# Antibody side chains against a Klebsiella oxidoreductase

The target, an SDR family NAD(P)-dependent oxidoreductase from Klebsiella pneumoniae, possibly a single domain of it: MARVVVITGGGTGIGAACPRLMRAAGDRVFITGRREAPLQAVADETGATALVGDAADGEVWRQRLLPAILDQTGGIDVLICSAGGQSAKADRRE

The starting antibody Fv: VH: QVQLVESGGGVVQPGRSLRLSCAASGFTFSSSNMHWIRQSPGKGLEWVAIIIYRYDLDYYADSVKGRFTISRDNSKNTLYLQMNSLRAEDTAVYYCAKRPTSYSRRYHPDEVWGQGTTVTVSS VL: DIQMTQSPSTLSTSVGDRVTITCRASQSIKKVLAWYQQKPGKAPKLLIYKGSNLQSGVPSRFSGSGSGTEFTLTISSLQPDDFATYYCQQRLIGLTFGQGTKLEIK

A model of the two together, with the target as the first chain:
Amino acid sequence: MARVVVITGGGTGIGAACPRLMRAAGDRVFITGRREAPLQAVADETGATALVGDAADGEVWRQRLLPAILDQTGGIDVLICSAGGQSAKADRRE
Amino acid sequence: QVQLVESGGGVVQPGRSLRLSCAASGFTFSSSNMHWIRQSPGKGLEWVAIIIYRYDLDYYADSVKGRFTISRDNSKNTLYLQMNSLRAEDTAVYYCAKRPTSYSRRYHPDEVWGQGTTVTVSS
Amino acid sequence: DIQMTQSPSTLSTSVGDRVTITCRASQSIKKVLAWYQQKPGKAPKLLIYKGSNLQSGVPSRFSGSGSGTEFTLTISSLQPDDFATYYCQQRLIGLTFGQGTKLEIK
């Protein structure tokens, strides 16, 4: 099965560059961000799935974005936090 | 063959509780996301809750949050919905449903609904 | 969050007719849309997933199209078995159903 990759802030900057590479590798990619237009532009170019929402808002992340991703997949293998410059393999809600 | 059978519905007074069950067969229950969805004449189809097989996570519609609890028993292949503090607007047919959590190029996604169990909340 | 609006609410038709039902999302859902058929006393049955993919066992007279905010379900030549209520559902975020379209015999 392909990896499930989530990139927060994936509509701009460093976060926008990663979806192209990950999709080329065959990953299932979700990108999140506050603004629909830049996020959707990246999604259209790369084939990533755009989820509009501010992942820096913990309630939005836990209660809206995460369940949407998990409903469509079996879990998250890689999490890239563009705003914080971090990445992680497999993320669990604590 | 994937099969889901709901039970536990009935007529109850407002404020009371019911527990619904959904017996599952024909698939690996322990590795499946499971849903409750309800249907009422006034509101139509409304998603109620999901239990994620990975991470032991569950999520609820705002209308039932704090009152309903989704759970499962993998040893019995059974999904549950504990419904507390029932209100008239909870009157509906309740369905359990299975959604695929993986996808292959050869296999089409498999989604199955049970036939439903009716909950009526009235004075 | 994402509202789904179907039209028409009711459609009177005859066997053999071409039927088109529309579903509008309040914001883009790309192609993450499902169509369901429901007959009285029965659970909804999945017809179309991801906007245009036919579920196994569904007759080829059913088809789905659209992306973004506008989607259609088409029945190319209506059969007696097709008189039912049809629902769209977005599955991108928040799992929202349309209000339904009842297909009635004329």
């Amino acid at each position: 099965m392909a990896r499930v990759v989530v990139i927060t802030g994936g509509g701009t900057g460093i976060g926008a560059a990663c979806p192209r590479l990950m999709r080329a590798a065959g990953d299932r990619v979700f990108i999140t961000g506050r603004r629909e237009a830049p996020l959707q532009a990246v999604a259209d170019e790369t084939g990533a799935t755009a989820l509009v929402g501010d992942a820096a808002d913990g309630e939005v992340w836990r209660q809206r974005l995460l369940p949407a991703i998990l409903d469509q997949t079996g879990g998250i293998d890689v999490l890239i936090c563009s705003a914080g410059g971090q990445s992680a393999k497999a993320d669990r809600r604590e | 063959q994937v099969q889901l059978v709901e039970s536990g519905g009935g007529v109850v007074q407002p404020g009371r509780s019911l527990r619904l069950s959904c017996a599952a067969s024909g698939f690996t229950f322990s590795s499946s996301n499971m849903h409750w969805i309800r249907q009422s004449p006034g509101k139509g189809l409304e998603w109620v809750a999901i239990i994620i097989y990975r991470y032991d996570l569950d999520y609820y519609a705002d209308s039932v949050k704090g009152r309903f609890t989704i759970s499962r028993d993998n040893s019995k292949n059974t999904l549950y919905l504990q419904m507390n503090s029932l209100r008239a607007e909870d009157t509906a047919v309740y369905y359990c449903a299975k959604r695929p959590t993986s996808y292959s190029r050869r296999y089409h996604p498999d989604e199955v609904w049970g036939q439903g169990t009716t909950v009526t909340v009235s004075s | 969050d994402i509202q789904m609006t179907q039209s028409p609410s009711t459609l009177s038709t005859s066997v053999g007719d071409r039927v088109t039902i529309t579903c509008r999302a309040s914001q883009s859902i790309k192609k993450v849309l499902a169509w369901y058929q429901q007959k009285p006393g029965k659970a909804p049955k999945l017809l179309i997933y991801k906007g245009s993919n036919l579920q196994s066992g569904v007759p080829s007279r059913f088809s789905g199209s659209g992306s973004g905010t506008e989607f259609t379900l088409t029945i190319s030549s209506l059969q007696p078995d097709d008189f039912a209520t049809y629902y769209c559902q977005q599955r991108l975020i928040g799992l929202t159903f349309g209000q339904g379209t009842k297909l009635e015999i004329k």

The site centered on a target helix bearing R62, R64, P67, L70, D71, Q72 and T73, with the following loop, G74 to D77, and neighboring strands. At the start, heavy-chain H35 and R99 bonded to target D71, while CDR-H2 lay against the helix and loop. Light-chain CDR-L3 met the helix and the strand residue L51. Numbering runs sequentially along each chain, without an antibody numbering scheme.

All structures and effects here were predicted by computation and assessed at the interface, and none was measured. Each variant was made from the best design so far, called the working design, and compared with it.

## 1. Light-chain Q27E and K30Q

These two CDR-L1 replacements were predicted to stabilize the complex, and both entered the working design. K30 had hydrogen-bonded to the backbone of target A48. The neutral Q30 bonded to the A50 backbone instead and packed against T49 and A50, plausibly a closer fit to that strand. E27 found no lasting partner, and the salt bridge to target D71 passed from heavy-chain R99 to light-chain R91. Neither replacement could be credited alone.

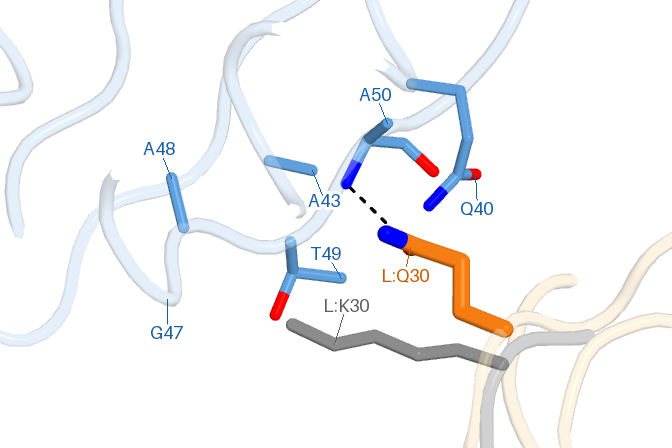
Light-chain K30Q, old side chain in gray and new in orange, with target Q40, A43 and G47 to A50 in blue. In every panel, a dashed line is a polar contact in that particular model; the text follows the consensus of the predictions, so the two can differ.

## 2. Heavy-chain Y59D and T101D, light-chain S28T and L92Y

This variant ranked far lower and was discarded. No reliable pose emerged, so only the old contacts offered clues. Y59 in CDR-H2 had engaged target R62 and P67, T101 in CDR-H3 had rested on T73, and L92 in CDR-L3 on L51. S28 in CDR-L1 had been peripheral. Putting charges at two packing positions may have been costly.

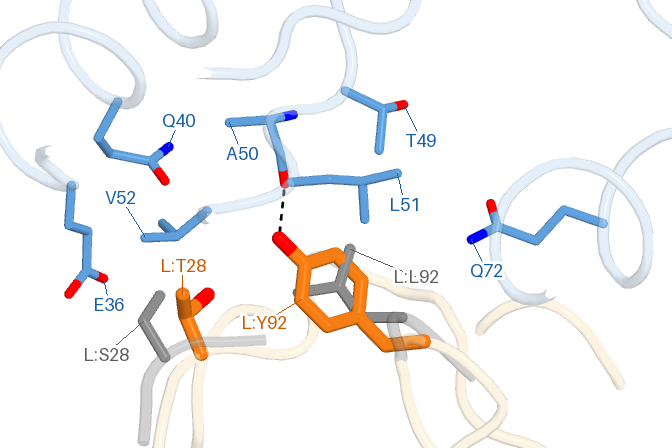
Light-chain L92Y and S28T, with target E36, Q40, T49 to V52 and Q72.

## 3. Heavy-chain S102G

This CDR-H3 replacement left the ranking essentially unchanged and was not kept. Serine had only grazed target Q72 and T73, and glycine still grazed T73. Heavy-chain Y103 gained packing on target V4 as heavy-chain R54 lost it on G75. The serine side chain apparently contributed little.

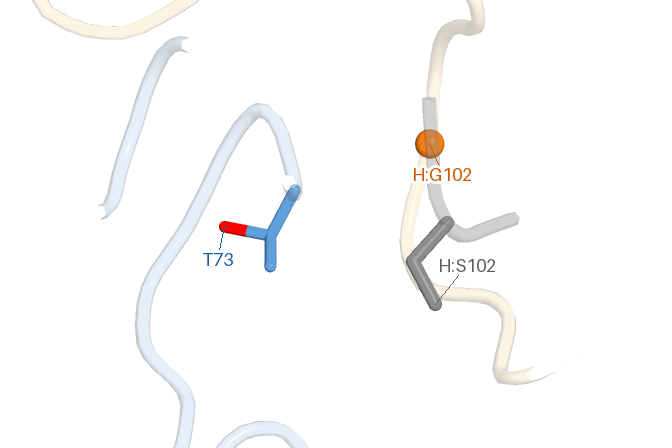
Heavy-chain S102G near target T73, with the old binder laid onto the new pose.

## 4. Heavy-chain Y53F, P100S and S102D, light-chain L92I

The combination brought no clear predicted gain or loss, and the working design stood. F53 in CDR-H2 kept the contact with target G74, and I92 in CDR-L3 kept that with L51. In CDR-H3, S100 lost proline's faint contacts, while D102 formed a salt bridge with target R28 and a backbone hydrogen bond with Q72. Any benefit from these bonds may have been offset by the other replacements.

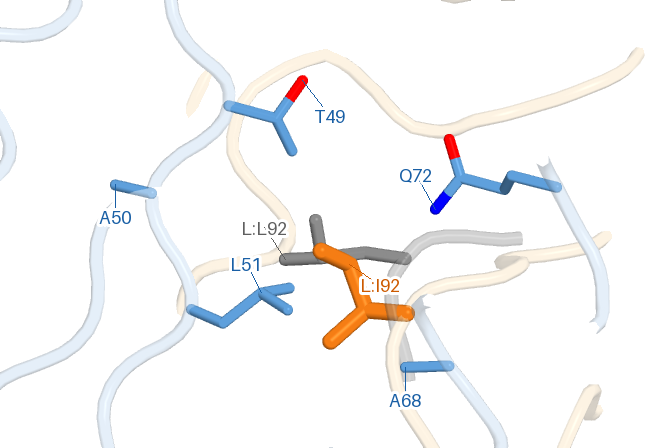
Light-chain L92I, with target T49 to L51, A68 and Q72.

## 5. Heavy-chain I50Y and Y55F

This CDR-H2 pair was predicted to destabilize the complex and was dropped. Y50 added hydrogen bonds to the backbone of target P67 and D71. However, Y55 had packed on target L70, G75 and E94 and bonded to the I76 backbone, and F55 held none of these contacts. Its missing hydroxyl could have been responsible, or the bulkier Y50 could have shifted the loop.

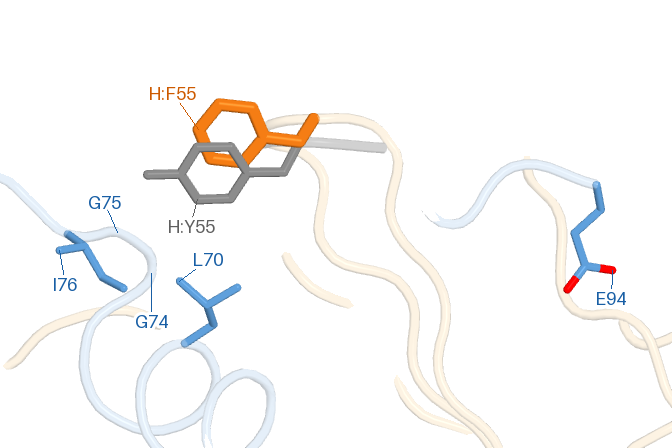
Heavy-chain Y55F, with target L70, G74 to I76 and E94.

## 6. Heavy-chain R54H and Y55H

Two histidines in CDR-H2 gave a predicted loss and were not retained. R54 had packed on target G75, whereas H54 only brushed G74. H55 made no stable contact, and heavy-chain Y59 lost its bond to target R62. Histidine's shorter, more polar ring was probably a poor substitute for tyrosine beside target L70.

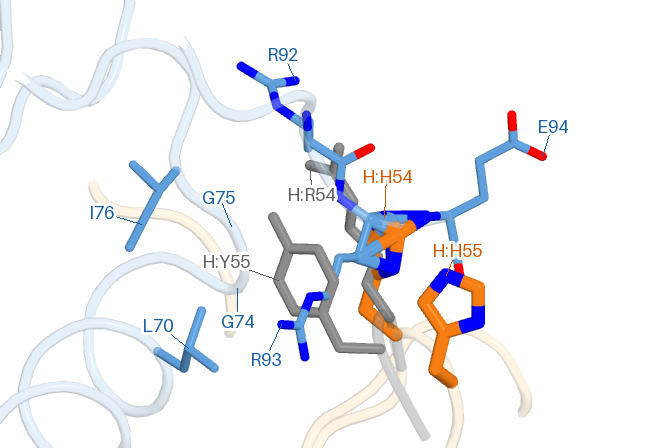
Heavy-chain R54H and Y55H, with target L70, G74 to I76 and R92 to E94.

## 7. Heavy-chain S102D

On its own, this CDR-H3 replacement ranked higher, and it joined the working design. Where serine had made only glancing contact, aspartate formed a salt bridge with target R28, and its backbone bonded to Q72 and T73. Heavy-chain T101 and Y103 also gained contacts. The charge pair seemed to seat the loop against the end of the helix, a benefit that had not shown in the ranking of variant 4.

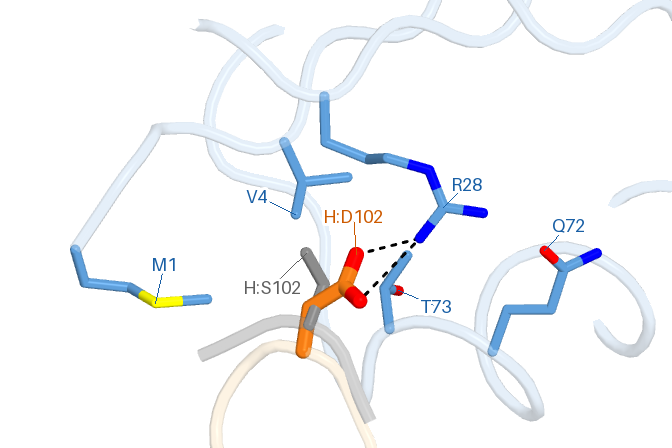
Heavy-chain S102D, with target M1, V4, R28, Q72 and T73.

## 8. Light-chain V32F and L95N

The pair ranked about level with the working design and was set aside. In CDR-L1, the larger F32 packed on target T49 and Q72, where valine had hardly reached Q72. In CDR-L3, N95 exchanged packing on target D71 for a hydrogen bond, while light-chain R91 lost its salt bridge there. These changes may have canceled out.

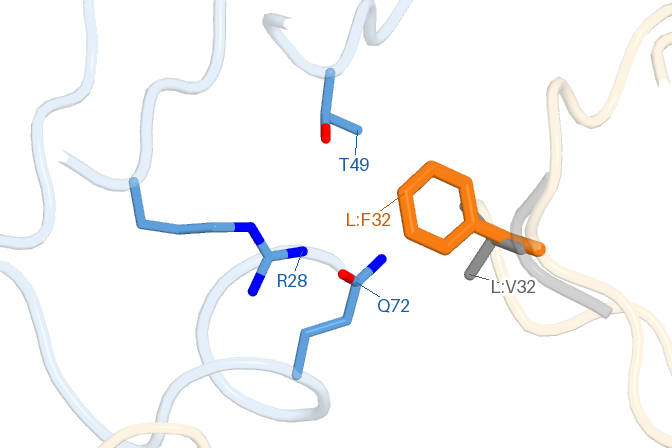
Light-chain V32F, with target R28, T49 and Q72.

## 9. Heavy-chain D102Q and light-chain K50L

This variant was expected to be a weaker binder and was rejected. L50 in CDR-L2 removed a positive charge near target R28, which should in principle have helped. But the neutral Q102 lost the R28 salt bridge and both backbone bonds, and its CDR-H3 neighbors lost contacts too. With variant 7, this suggested that the negative charge anchored the loop.

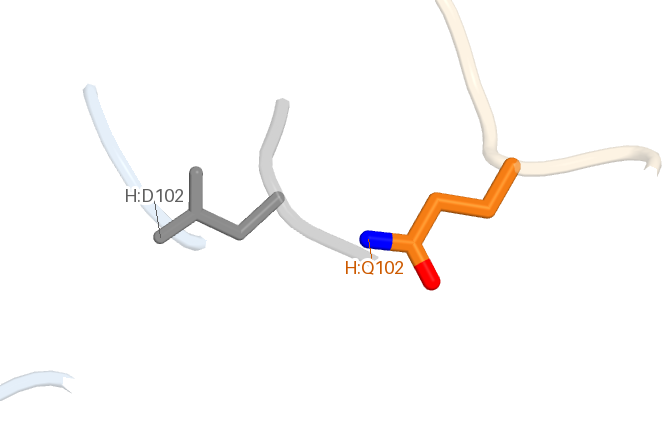
Heavy-chain D102Q, with the old binder laid onto the new pose and no target residue close enough to draw.

## 10. Heavy-chain Y55K, light-chain S28A, R91V and L92F

These replacements produced a large predicted loss and were discarded. The variant could not be placed on the target with confidence. It lacked both the CDR-H2 tyrosine beside target L70 and the CDR-L3 arginine paired with D71, and it enlarged the side chain facing L51. Any of these could have mattered, while CDR-L1 S28 had had little contact to lose.

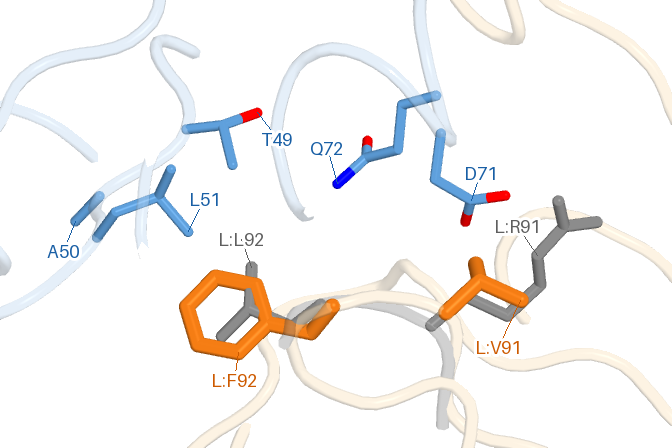
Light-chain L92F and R91V laid onto the earlier design's pose, with target T49 to L51, D71 and Q72.

## 11. Heavy-chain Y55I

This single CDR-H2 replacement was predicted to destabilize the complex greatly, so tyrosine stayed. Isoleucine packed on target L66 and L70 but gave up G75, E94 and the bond to I76. Heavy-chain Y53, Y59 and T101 each lost a contact as well. Hydrophobicity alone was apparently insufficient, and tyrosine's long, polar-tipped ring may have helped position the wider interface.

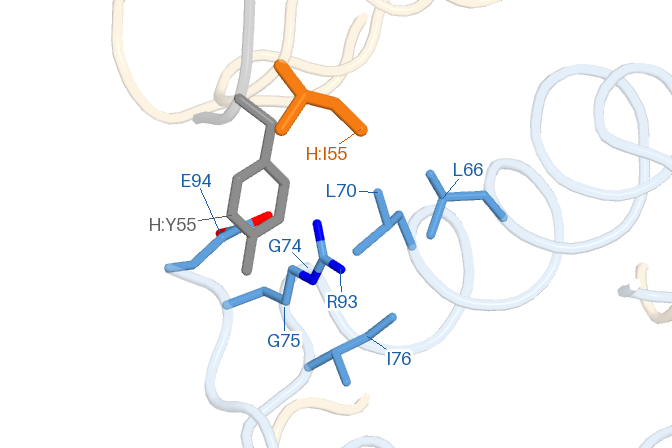
Heavy-chain Y55I, with target L66, L70, G74 to I76, R93 and E94.

## 12. Heavy-chain T101F and Y103R, light-chain V32F and G94L

This variant was expected to be a stronger binder and became the working design. In CDR-H3, F101 lay on target T73 and G74, giving up threonine's hydrogen bond. R103 kept the packing on target V4 and replaced a hydrogen bond to D77 with a salt bridge. In the light chain, F32 packed on target T49, and L94 in CDR-L3 reached P67 and D71, where glycine had made no steady contact.

Elsewhere, light-chain E27 paired with target R64, while heavy-chain Y55 lost its bond to I76. Better charge matching and added packing were plausible causes of the gain, but no replacement was isolated.

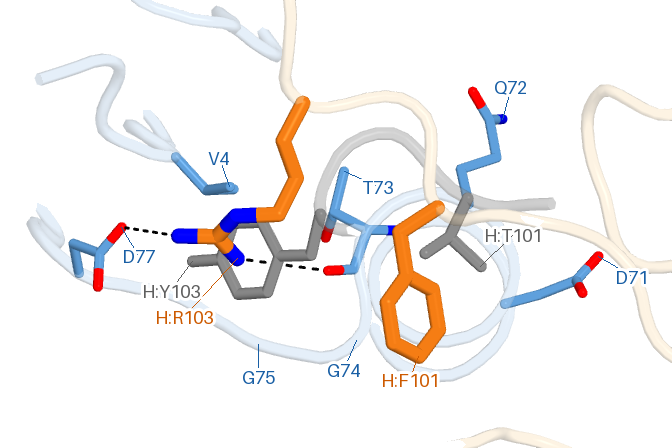
Heavy-chain Y103R and T101F, with target V4, D71 to G75 and D77, and the old binder laid onto the new pose.

## 13. Heavy-chain L57F, light-chain S28R, R91V and L92T

The set ranked lower and was not kept. F57 in CDR-H2 gained packing around target L66 and L70, and R28 in CDR-L1 formed a salt bridge with target E36. In CDR-L3, V91 and T92 kept their backbone bonds to target Q72, but T92 no longer packed on L51, and neighboring I93 left A68. Lost hydrophobic contact there may have outweighed the additions.

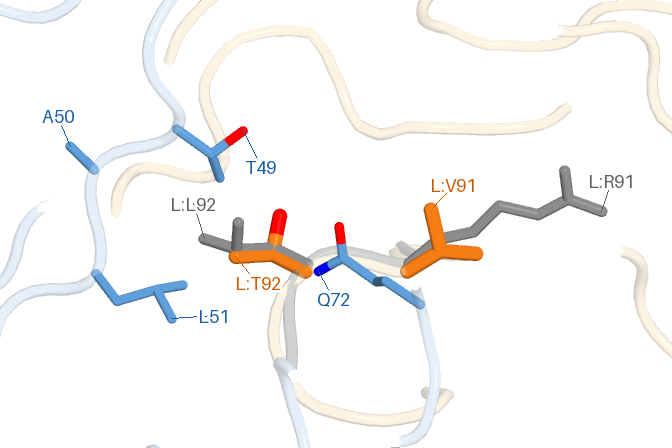
Light-chain L92T and R91V, with target T49 to L51 and Q72.

## 14. Heavy-chain Y53F and Y59T, light-chain R91I and L94T

The result was a predicted loss, and the working design stood. In CDR-H2, F53 stayed on target G74, while T59 kept P67 but traded the R62 backbone bond for one to Q63. In CDR-L3, I91 lost the bond to target Q72, and the smaller T94 left P67 and D71. Light-chain E27 also lost its salt bridge. A looser light-chain hold on the helix was a plausible cause.

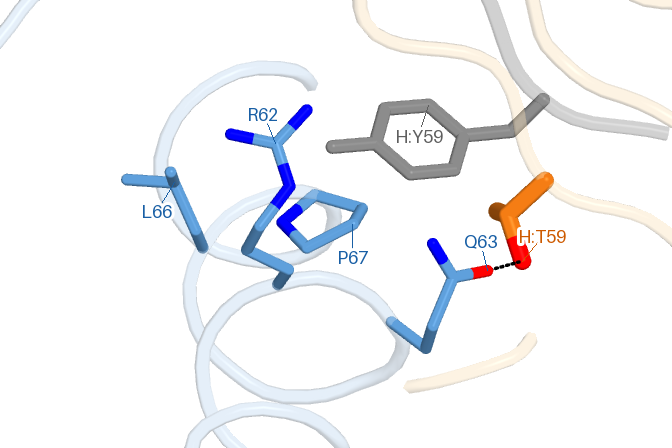
Heavy-chain Y59T, with target R62, Q63, L66 and P67.

## 15. Heavy-chain I50V and Y53F

These conservative CDR-H2 replacements left predicted stability about the same and were not adopted. The shorter V50 withdrew almost entirely from target D71, while F53 packed on G74 as tyrosine had. Neither the extra carbon at position 50 nor the hydroxyl at 53 appeared important.

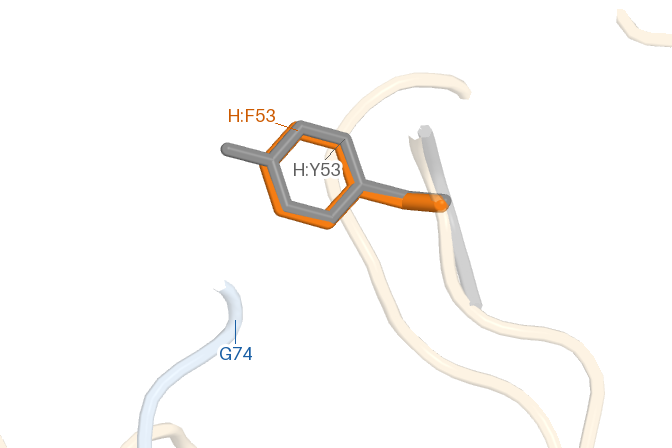
Heavy-chain Y53F against target G74.

## 16. Heavy-chain I52L, Y55S and F101Y, light-chain Q30H

This variant was expected to be a much weaker binder and was dropped. L52 in CDR-H2 and Y101 in CDR-H3 preserved their packing, but the small S55 lost target L70. H30 in CDR-L1 kept its bond to target A50 without the packing, and heavy-chain R105 came near the like-charged target R23. Given variant 11, losing Y55 was the leading suspect.

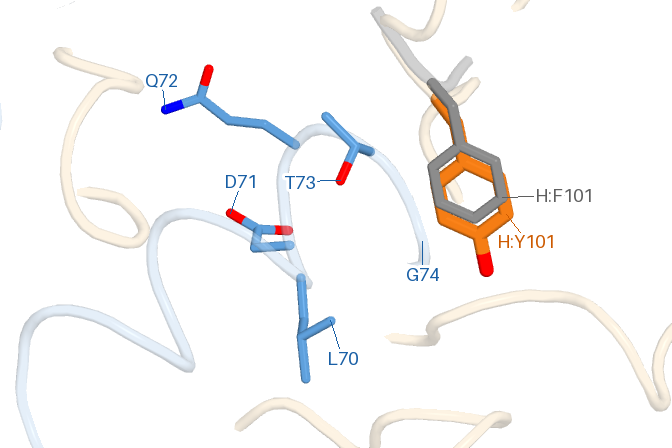
Heavy-chain F101Y, with target L70 to G74.

## 17. Heavy-chain R99L and P100K, light-chain I93T and L94R

This combination ranked far lower and was rejected. By now R99 in CDR-H3 had regained its salt bridge with target D71, which leucine could not form, and K100 found no partner. In CDR-L3, T93 lost most of the packing on target R64 and A68, and R94 lost that on P67 and D71. Both chains thus gave up contacts with the central helix, which probably explained the size of the loss.

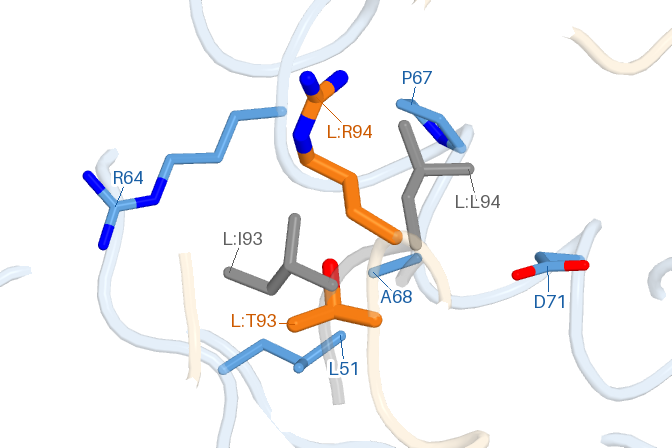
Light-chain I93T and L94R, with target L51, R64, P67, A68 and D71.

## The resulting design

Variant 12 was the best overall and ranked far higher than the start, with a confidently predicted interface. It carried heavy-chain T101F, S102D and Y103R, and light-chain Q27E, K30Q, V32F and G94L.

Its sequence: VH: QVQLVESGGGVVQPGRSLRLSCAASGFTFSSSNMHWIRQSPGKGLEWVAIIIYRYDLDYYADSVKGRFTISRDNSKNTLYLQMNSLRAEDTAVYYCAKRPFDRSRRYHPDEVWGQGTTVTVSS VL: DIQMTQSPSTLSTSVGDRVTITCRASESIQKFLAWYQQKPGKAPKLLIYKGSNLQSGVPSRFSGSGSGTEFTLTISSLQPDDFATYYCQQRLILLTFGQGTKLEIK

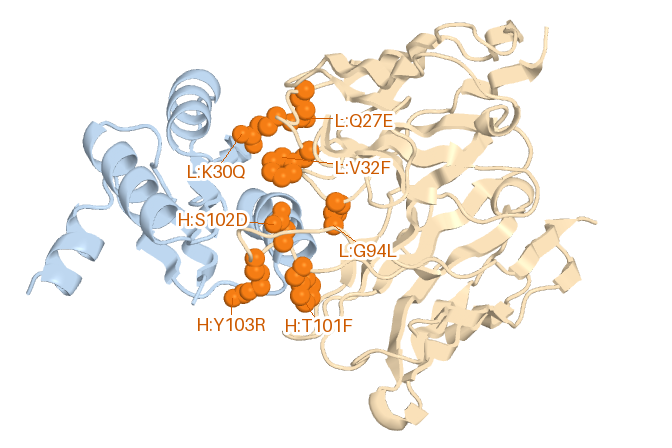
The final complex, target in pale blue and binder in pale orange, with side chains that differ from the start as orange spheres.

## What this target wants

The predictions favored tyrosine at heavy-chain 55, beside target L70, and aspartate at heavy-chain 102, opposite target R28. Both had support from single replacements.

Evidence for the rest came from combinations and modeled contacts. Target D71 was met by heavy-chain H35 and R99, D77 by heavy-chain R103, and R64 by light-chain E27. Hydrophobic side chains at light-chain 92, 93 and 94 covered target L51 and the helix around P67 and A68, while light-chain Q30 and F32 lay on the strand at T49. Heavy-chain Y59 rested on target P67 and F101 on T73 and G74. Heavy-chain 50 and 53 tolerated conservative changes.

The predictions disfavored every variant that replaced heavy-chain Y55, removed the charge from heavy-chain D102 or put polar side chains at light-chain 92 to 94. New contacts at the edge of the site did not make up for losses on the central helix and the strand beside it.